Side-chain replacements in a nanobody designed against a DUF6504 protein

The target was the DUF6504 domain-containing protein from unclassified Austwickia, or possibly one domain of it: MRCMNEPIAVVLDEDVPVAFTWRGRSYVVREVLDHWRERRAWWRTALEAGDLVAEDLEERVWRVAASPGRALATGVYDLGRSRAWRLVRIAD

The starting nanobody, numbered sequentially rather than by an antibody scheme, was: QVQLVESGGGSAQPGGSLRLSCAVSGSINSSSILGWFRQAPGKQRELVARIYKADGFTNYADSVKGRFTISRDNGWNTVYLQSNSLKPEDSAVYYCNVLDINVDEGRLYKYWGQGTQVTVSS

Structure prediction before any mutation:
């Protein structure tokens, strides 16, 4: 797994990701593999300084199989949502 | 605005075949997903098959794998469901569905047809 922290735009169908844009490329979600919540480690210091509320510390993560199309291989992407959507990790 | 009109429903005997068609009027985005759902009396609507406009990828509900095939014409004006080896359990109203996805604008529109009845005699 490669760790990322890059902004993405996500299209939702009843709160479930169905597509996203990353680095100007569109990806269509083929399968939601899992979803869970995790804490964002990088801003724990800001919470200790009183700059953030507890909701800012948690991220709902969606692990999806998605493809940019054009015969490119399906990849596995962890899409995280807190206040905004971010690409958290890329598998393989 | 997208409109969907299903056709090709009717009666079949067990082991028979039907080909459903969905006429798609209007333009849909290249990231869009087209599919077939079905609903039997007293049951929830369930996915049957999907096809992805971006690359033609398909997937199927387990209950229809190997028996049903989703396809389309070259212009994406019609989506088909070839339904072979029909069983009484396949009896339902079949709905065409389009998820029209504009990823750049972050917008999604869902469209449904009126449905076409498939009846497989017991």
């Amino acid at each position: 797994m490669r760790c990322m922290n890059e902004p993405i735009a996500v299209v939702l169908d009843e709160d479930v990701p169905v597509a996203f844009t990353w680095r100007g490329r569109s990806y269509v979600v083929r399968e939601v593999l899992d979803h869970w919540r995790e804490r964002r480690a990088w801003w724990r210091t800001a919470l200790e300084a009183g700059d953030l509320v507890a909701e800012d510390l948690e991220e709902r993560v969606w692990r999806v199989a998605a493809s940019p199309g054009r015969a490119l291989a399906t990849g596995v992407y962890d899409l995280g949502r807190s206040r905004a959507w971010r690409l958290v990790r890329i598998a393989d | 605005q997208v409109q969907l009109v299903e056709s090709g429903g009717g009666s079949a005997q067990p082991g028979g075949s039907l080909r459903l068609s969905c006429a798609v009027s209007g333009s849909i985005n290249s990231s869009s997903i087209l599919g077939w759902f079905r609903q039997a009396p007293g049951k929830q609507r369930e996915l049957v098959a999907r096809i992805y406009k971006a690359d033609g990828f398909t997937n199927y509900a387990d209950s229809v794998k190997g028996r049903f095939t989703i396809s389309r014409d070259n212009g994406w004006n019609t989506v088909y469901l070839q339904s072979n080896s029909l069983k009484p359990e396949d009896s339902a109203v079949y709905y065409c569905n389009v998820l029209d996805i504009n990823v750049d604008e972050g917008r999604l529109y869902k469209y449904w047809g009126q449905g076409t009845q498939v009846t497989v005699s017991s």

All structures and binding effects described here were predicted by computation, and none was measured in a laboratory.

The first step made Y52->I and D55->S in the binder's CDR2 and V103->H and L108->K in its CDR3. The variant was predicted to bind far less tightly than the parent, meaning the best design so far, and was discarded. In the parent, Y52 lay against target V28 and R30, D55 formed a salt bridge with R30, V103 covered target A19 through T21 and S26, and L108 rested on target V11 and D13. The variant had no reliable pose. Losing an ion pair while making nonpolar contacts polar may have been too much, but no single cause could be isolated.

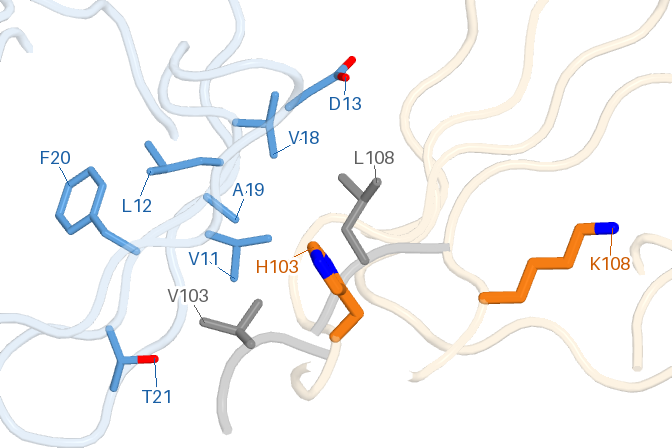
V103->H and L108->K, laid onto the parent's pose near target V11, D13, A19 and T21, with old side chains gray, new ones orange and target residues blue. Only one of the repeated predictions is pictured each time, with dashes for its possible hydrogen bonds; a bond that most other predictions lack is treated as absent in the text.

The next step combined D55->H and F57->D in CDR2. The predicted effect on binding was strongly detrimental. The parent had met target R30 with both the carboxylate of D55 and the ring of F57, whereas the variant could not be placed with confidence. An acid at 57 apparently could not stand in for the one removed from 55.

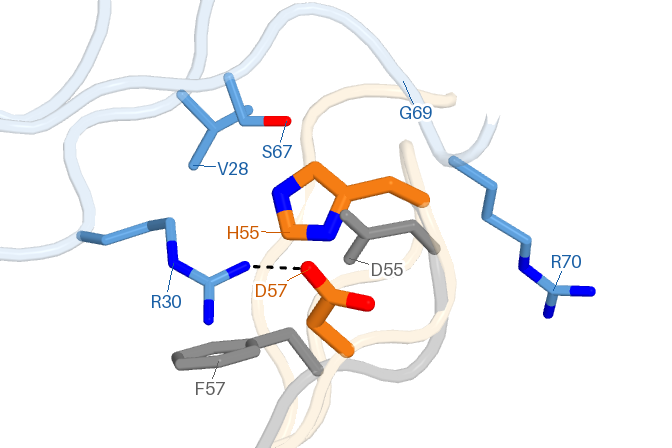
D55->H and F57->D beside target R30, S67 and G69.

A54->I in CDR2 was then paired with G106->A in CDR3. Together they were predicted to improve binding, and the variant became the parent. A54 had only grazed target R70, but isoleucine reached V28 on a target strand and P68 and G69 in a loop. A106, like the glycine, remained at the margin near target V11. The added nonpolar packing at 54 was the likelier source of the gain, though it was not tested alone.

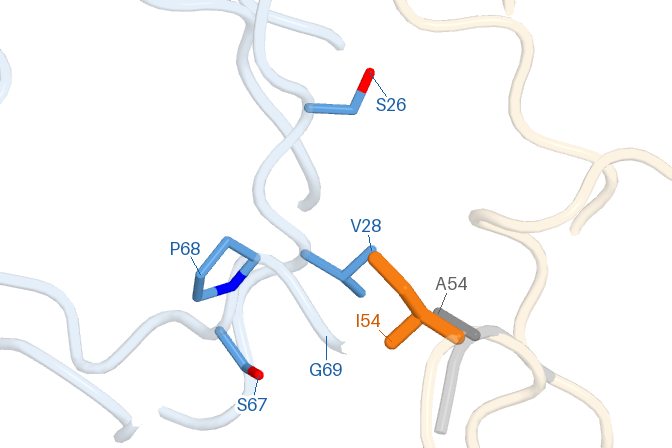
A54->I among target V28, P68 and G69.

Following I54->R, F57->N and N59->L in CDR2, with D104->Y in CDR3, the target was expected to be bound less well than by the parent. R54 still touched target V28 and P68 and added hydrogen bonds to S26 and the backbone of P68. N57 stayed against target R30, L59 hardly reached it, and Y104 settled on target T21 and S26 with a hydrogen bond to the G24 backbone. These gains did not explain the decline, although polar groups must give up water to form such bonds, which can cancel the benefit.

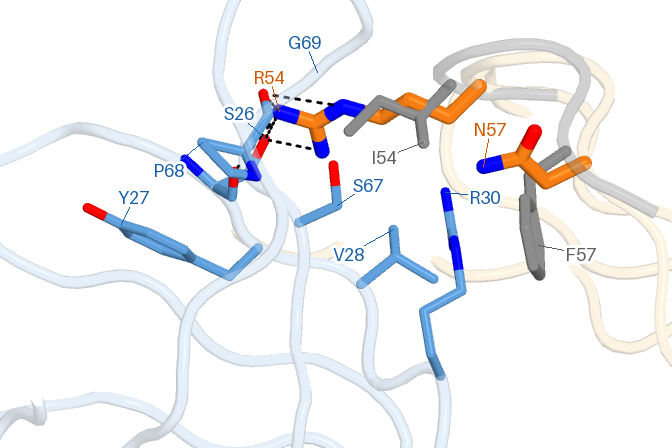
I54->R and F57->N near target S26, V28, R30 and P68.

Another step joined Y52->K with V103->T. The model indicated a much weaker interface. No dependable pose remained to replace the contacts of Y52 with target V28 and R30, or of V103 around target A19 and T21. Lysine would have brought a positive charge close to R30, and threonine a hydroxyl in place of a methyl group; either could have contributed.

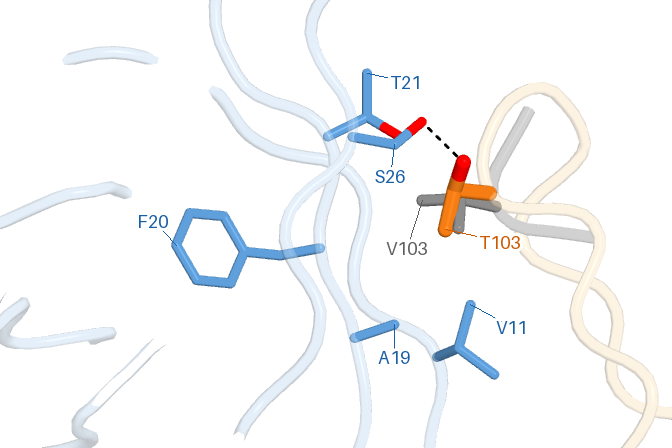
V103->T beside target A19, F20, T21 and S26.

The variant carrying I54->L, F57->W, D104->F and A106->G was predicted to bind about as well as the parent, which was retained. Leucine preserved the contacts with target V28, P68 and G69, and tryptophan took over the place against R30. F104 added packing on target T21 and G24, while G106 stayed peripheral. The result suggested that 54 accepted either branched aliphatic residue and that the alanine at 106 mattered little.

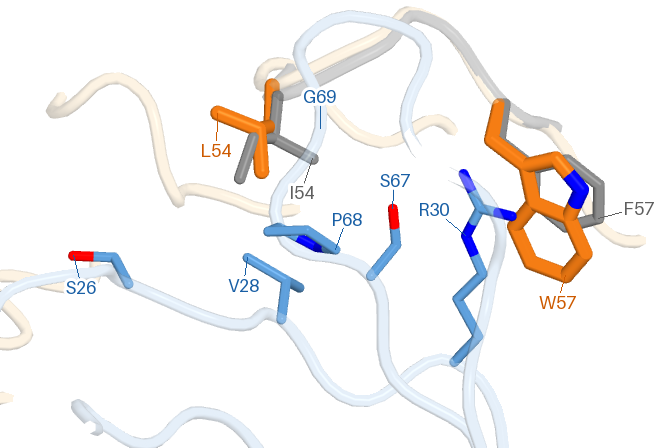
I54->L and F57->W near target V28, R30, P68 and G69.

Y52->N and F57->S in CDR2 came next, together with D104->W and R107->K in CDR3. The modelled complex was far less tight than the parent's, and its pose was uncertain. D104 and R107 had scarcely touched the target, whereas Y52 and F57 had both lain against its R30. Exchanging those rings for small polar groups, particularly at 52, which also covered target V28, was a plausible cause.

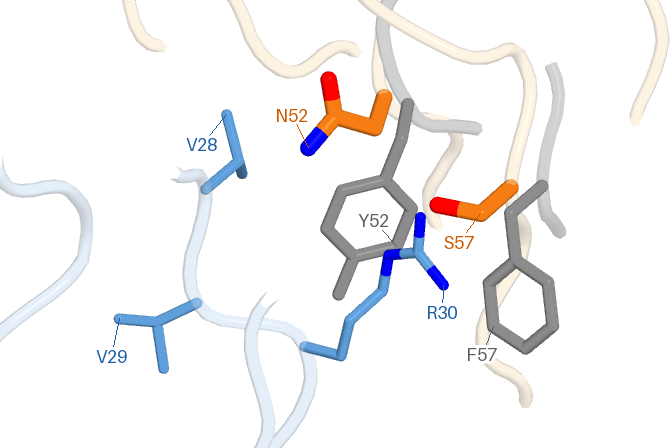
Y52->N and F57->S beside target V28, V29 and R30.

The computed effect of F57->E with V103->I was detrimental. Glutamate lay against target R30 as the phenylalanine had, but formed no salt bridge. Isoleucine kept the contacts with target A19, T21 and S26 and lost that with F20. These modest changes did not clearly account for the outcome, though opposite charges in proximity evidently did not guarantee an ion pair.

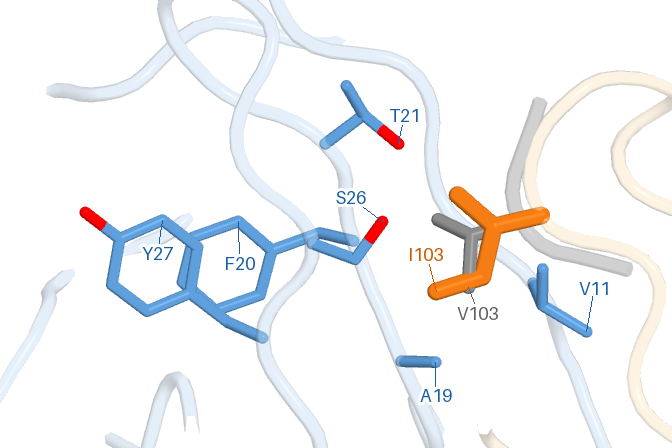
V103->I against target A19, F20, T21 and S26.

S31->I, alone in CDR1, was predicted to make little difference to binding and was not kept. The serine had only brushed target S26 and V28, and isoleucine packed properly on S26. However, binder I54 lost contact with target V28, and binder V103 with target F20 and T21, so the gain may have been offset elsewhere.

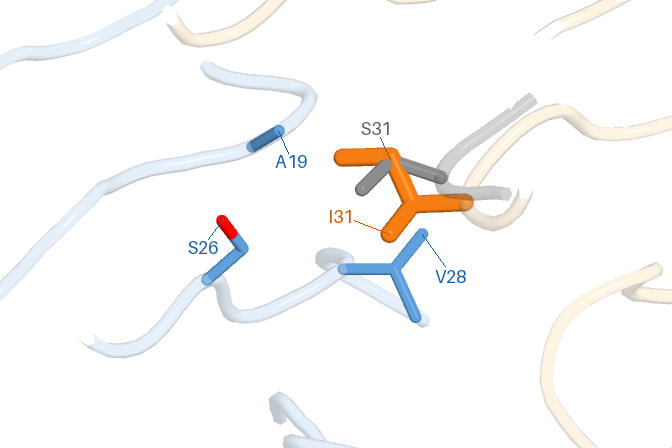
S31->I near target A19, S26 and V28.

Following L108->F in CDR3, the target was expected to be bound far less well than by the parent. Leucine had rested on target V11, and with phenylalanine no credible pose emerged. Since this was the only replacement, the position itself was sensitive. With the earlier lysine variant, it suggested a need for leucine's size and shape as well as its hydrophobicity.

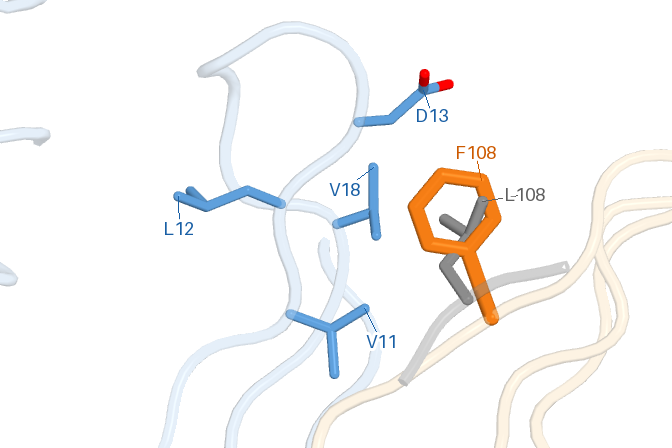
L108->F beside target V11, L12, D13 and V18.

The next step was Y52->F alone. The model indicated a stronger interface, and the variant became the parent. The ring stayed against target V28 and R30, and binder R50 gained a hydrogen bond to the backbone of R30. Only a hydroxyl had been removed, so the site plausibly favored an aromatic ring without a polar tip that needed a partner.

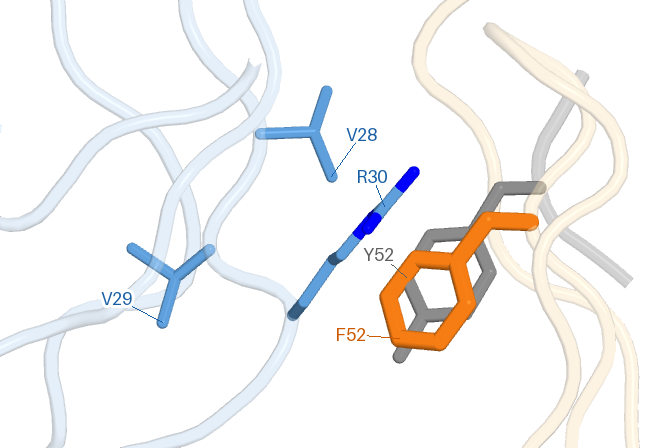
Y52->F against target V28, V29 and R30.

The variant with V103->I and K110->R, both in CDR3, was predicted to bind about equally and was set aside. I103 touched target A19 and S26 but not F20 or T21. Arginine retained the lysine's salt bridge to target D13 and gave up that to E14. Either base seemed to serve at 110, and the tolerance of I103 here pointed tentatively to E57 as the earlier liability.

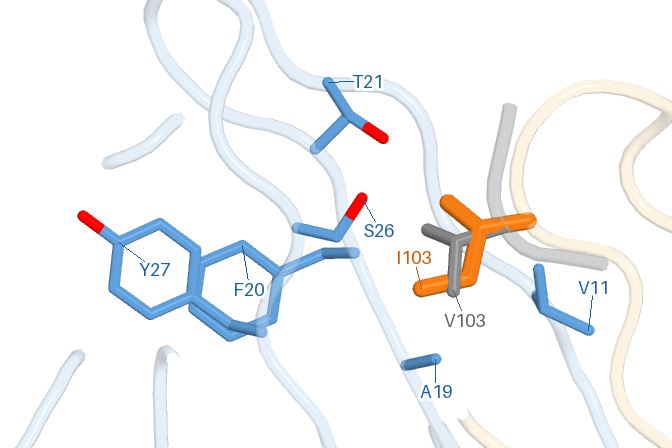
V103->I near target A19, F20, T21 and S26.

With F52->Q and F57->I in CDR2, the modelled complex was less tight than the parent's. Glutamine still touched target V28 and made hydrogen bonds to R30 and the backbone of V29, while I57 remained against R30. Around them, binder I33 lost target V28, I54 lost target P68, and D55 lost a hydrogen bond to target S67. The new polar bonds apparently did not repay the loss of the ring and its neighbors' packing.

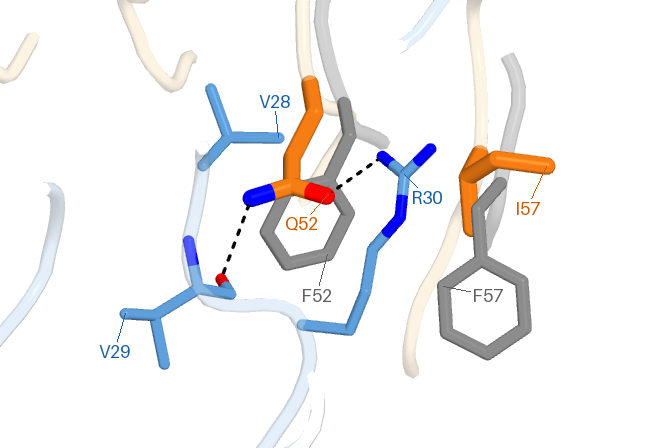
F52->Q and F57->I beside target V28, V29 and R30.

The predicted effect of V103->A with A106->I was neutral, and neither was adopted. Alanine surrendered the valine's side-chain packing but made a backbone hydrogen bond to target T21. I106 reached target A9 and V11, while binder L108 lost its contact with V11. Packing seemed to have been redistributed along CDR3, and valine at 103 was not indispensable in this setting.

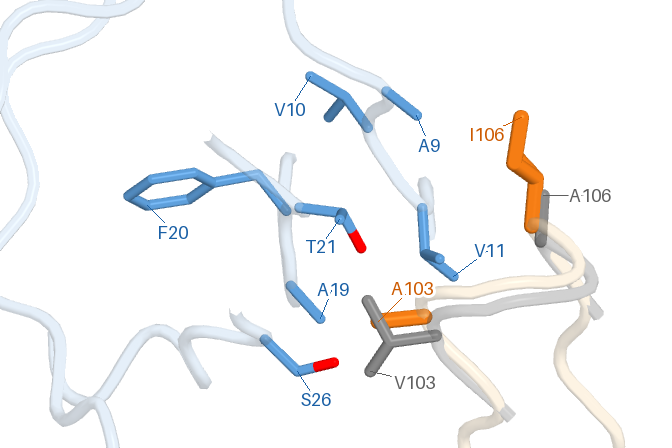
V103->A and A106->I near target A9, V11, A19 and T21.

S31->L on its own was predicted to make no appreciable difference, so the parent stood. Leucine lay on both target S26 and V28, which the serine had at most skimmed. Binder I54 gained target S67 and I101 gained target A19, but V103 withdrew from target A19 through T21. As with isoleucine, a larger residue at 31 appeared to trade one contact for another.

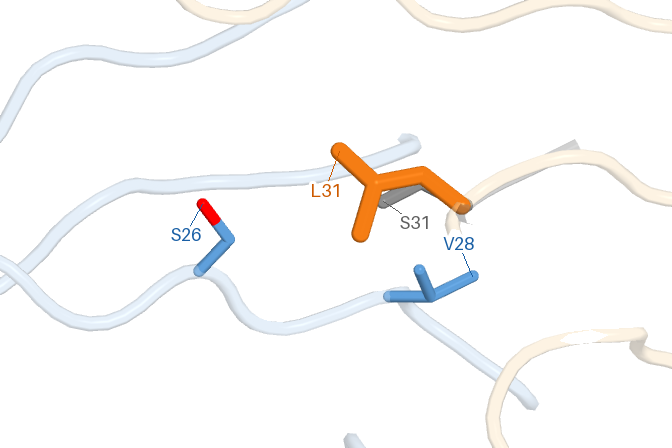
S31->L against target S26 and V28.

Following F57->G, the target was expected to be bound as well as by the parent, which was again retained. Glycine hardly touched target R30, and binder R50 lost its hydrogen bond to the R30 backbone. Neither that bond nor the ring at 57 therefore seemed necessary. The earlier losses involving 57 more likely arose from the accompanying replacements or from the particular side chain introduced.

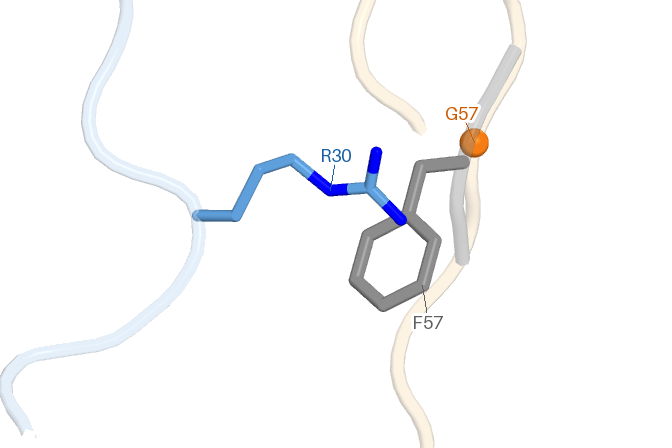
F57->G beside target R30.

N59->D in CDR2 was then combined with I101->V, R107->L and K110->L in CDR3. The model indicated a much weaker interface. V101 kept target V11 but no longer reached V18, and L110 made no lasting contact where lysine had paired with target D13 and E14. D59 lost a marginal contact and L107 stayed marginal. The missing salt bridges and the shorter side chain at 101 were the likeliest causes, though they could not be separated.

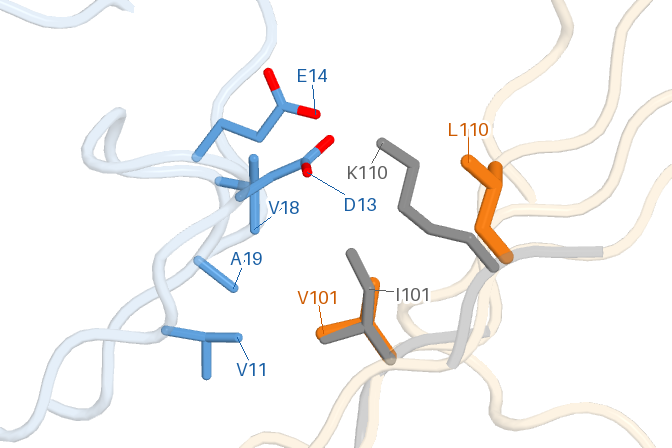
I101->V and K110->L near target V11, D13, E14 and V18.

The variant with S31->F and I33->W in CDR1, N59->Y in CDR2 and V103->L in CDR3 was predicted to bind far worse. F31 spread over target S26 through V28, W33 reached target V28 and R30, and Y59 grazed target E31. Meanwhile L103 retained only target S26, binder F52 lost target R30, and I54 lost target V28 and P68. The larger side chains may have crowded out residues that already fitted.

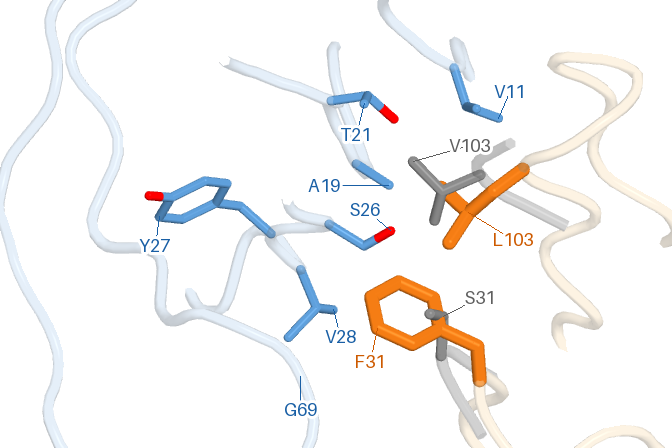
V103->L and S31->F near target A19, T21, S26 and V28.

A further step brought together S31->L, F57->G, N59->P and, in CDR3, L99->F. The modelled complex was tighter than the parent's, and all four were kept. L31 again covered target S26 and V28, while G57 and P59 barely reached target R30, and F99 only skimmed target D13. Binder I54 and D55 gained packing on target S67, and I101 exchanged target V18 for A19, which V103 vacated. Because L31 and G57 had each been neutral alone, the gain presumably involved P59, F99 or the combination. The contacts did not settle this, though altered loop shape was one possibility.

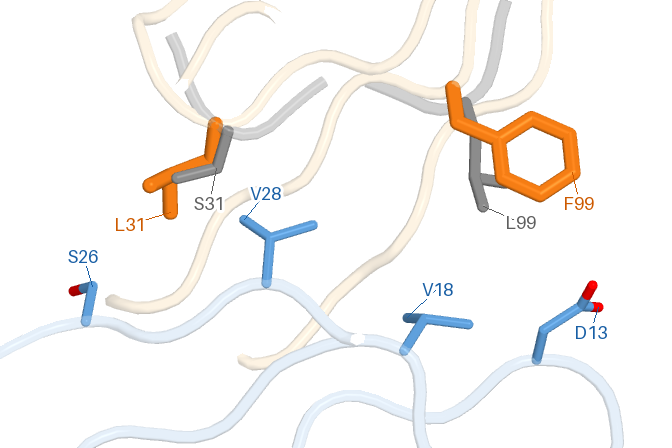
S31->L and L99->F near target D13, V18, S26 and V28.

This variant was the best overall, with a confidently modelled interface and far better predicted binding than the start. It carried S31->L, Y52->F, A54->I, F57->G, N59->P, L99->F and G106->A.

Its sequence was: QVQLVESGGGSAQPGGSLRLSCAVSGSINSLSILGWFRQAPGKQRELVARIFKIDGGTPYADSVKGRFTISRDNGWNTVYLQSNSLKPEDSAVYYCNVFDINVDEARLYKYWGQGTQVTVSS

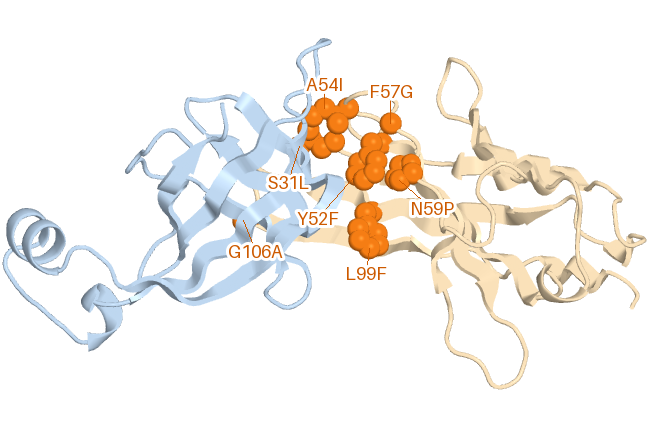
The final complex, with the target pale blue, the binder pale orange and side chains that differ from the start as orange spheres.

The predictions favored a binder that covered two nonpolar patches of the target and placed a complementary charge beside each. Around target V28, they favored phenylalanine at binder position 52, isoleucine or leucine at 54 reaching toward the target's P68 and G69, and aliphatic residues such as I33 and L31, with D55 paired to target R30. Around target V11 and D13, they favored keeping binder I101 and L108, with lysine or arginine at 110 to pair with D13. Position 57 needed no side chain, and 103 tolerated valine, isoleucine or alanine in some combinations.

The predictions disfavored phenylalanine at 108 and, on evidence from combined replacements only, nonaromatic residues at 52, loss of the charge at 55 or 110, polar residues at 103, and several bulky additions around target V28. Extra contacts and hydrogen bonds did not by themselves improve predicted binding, particularly when they displaced existing packing.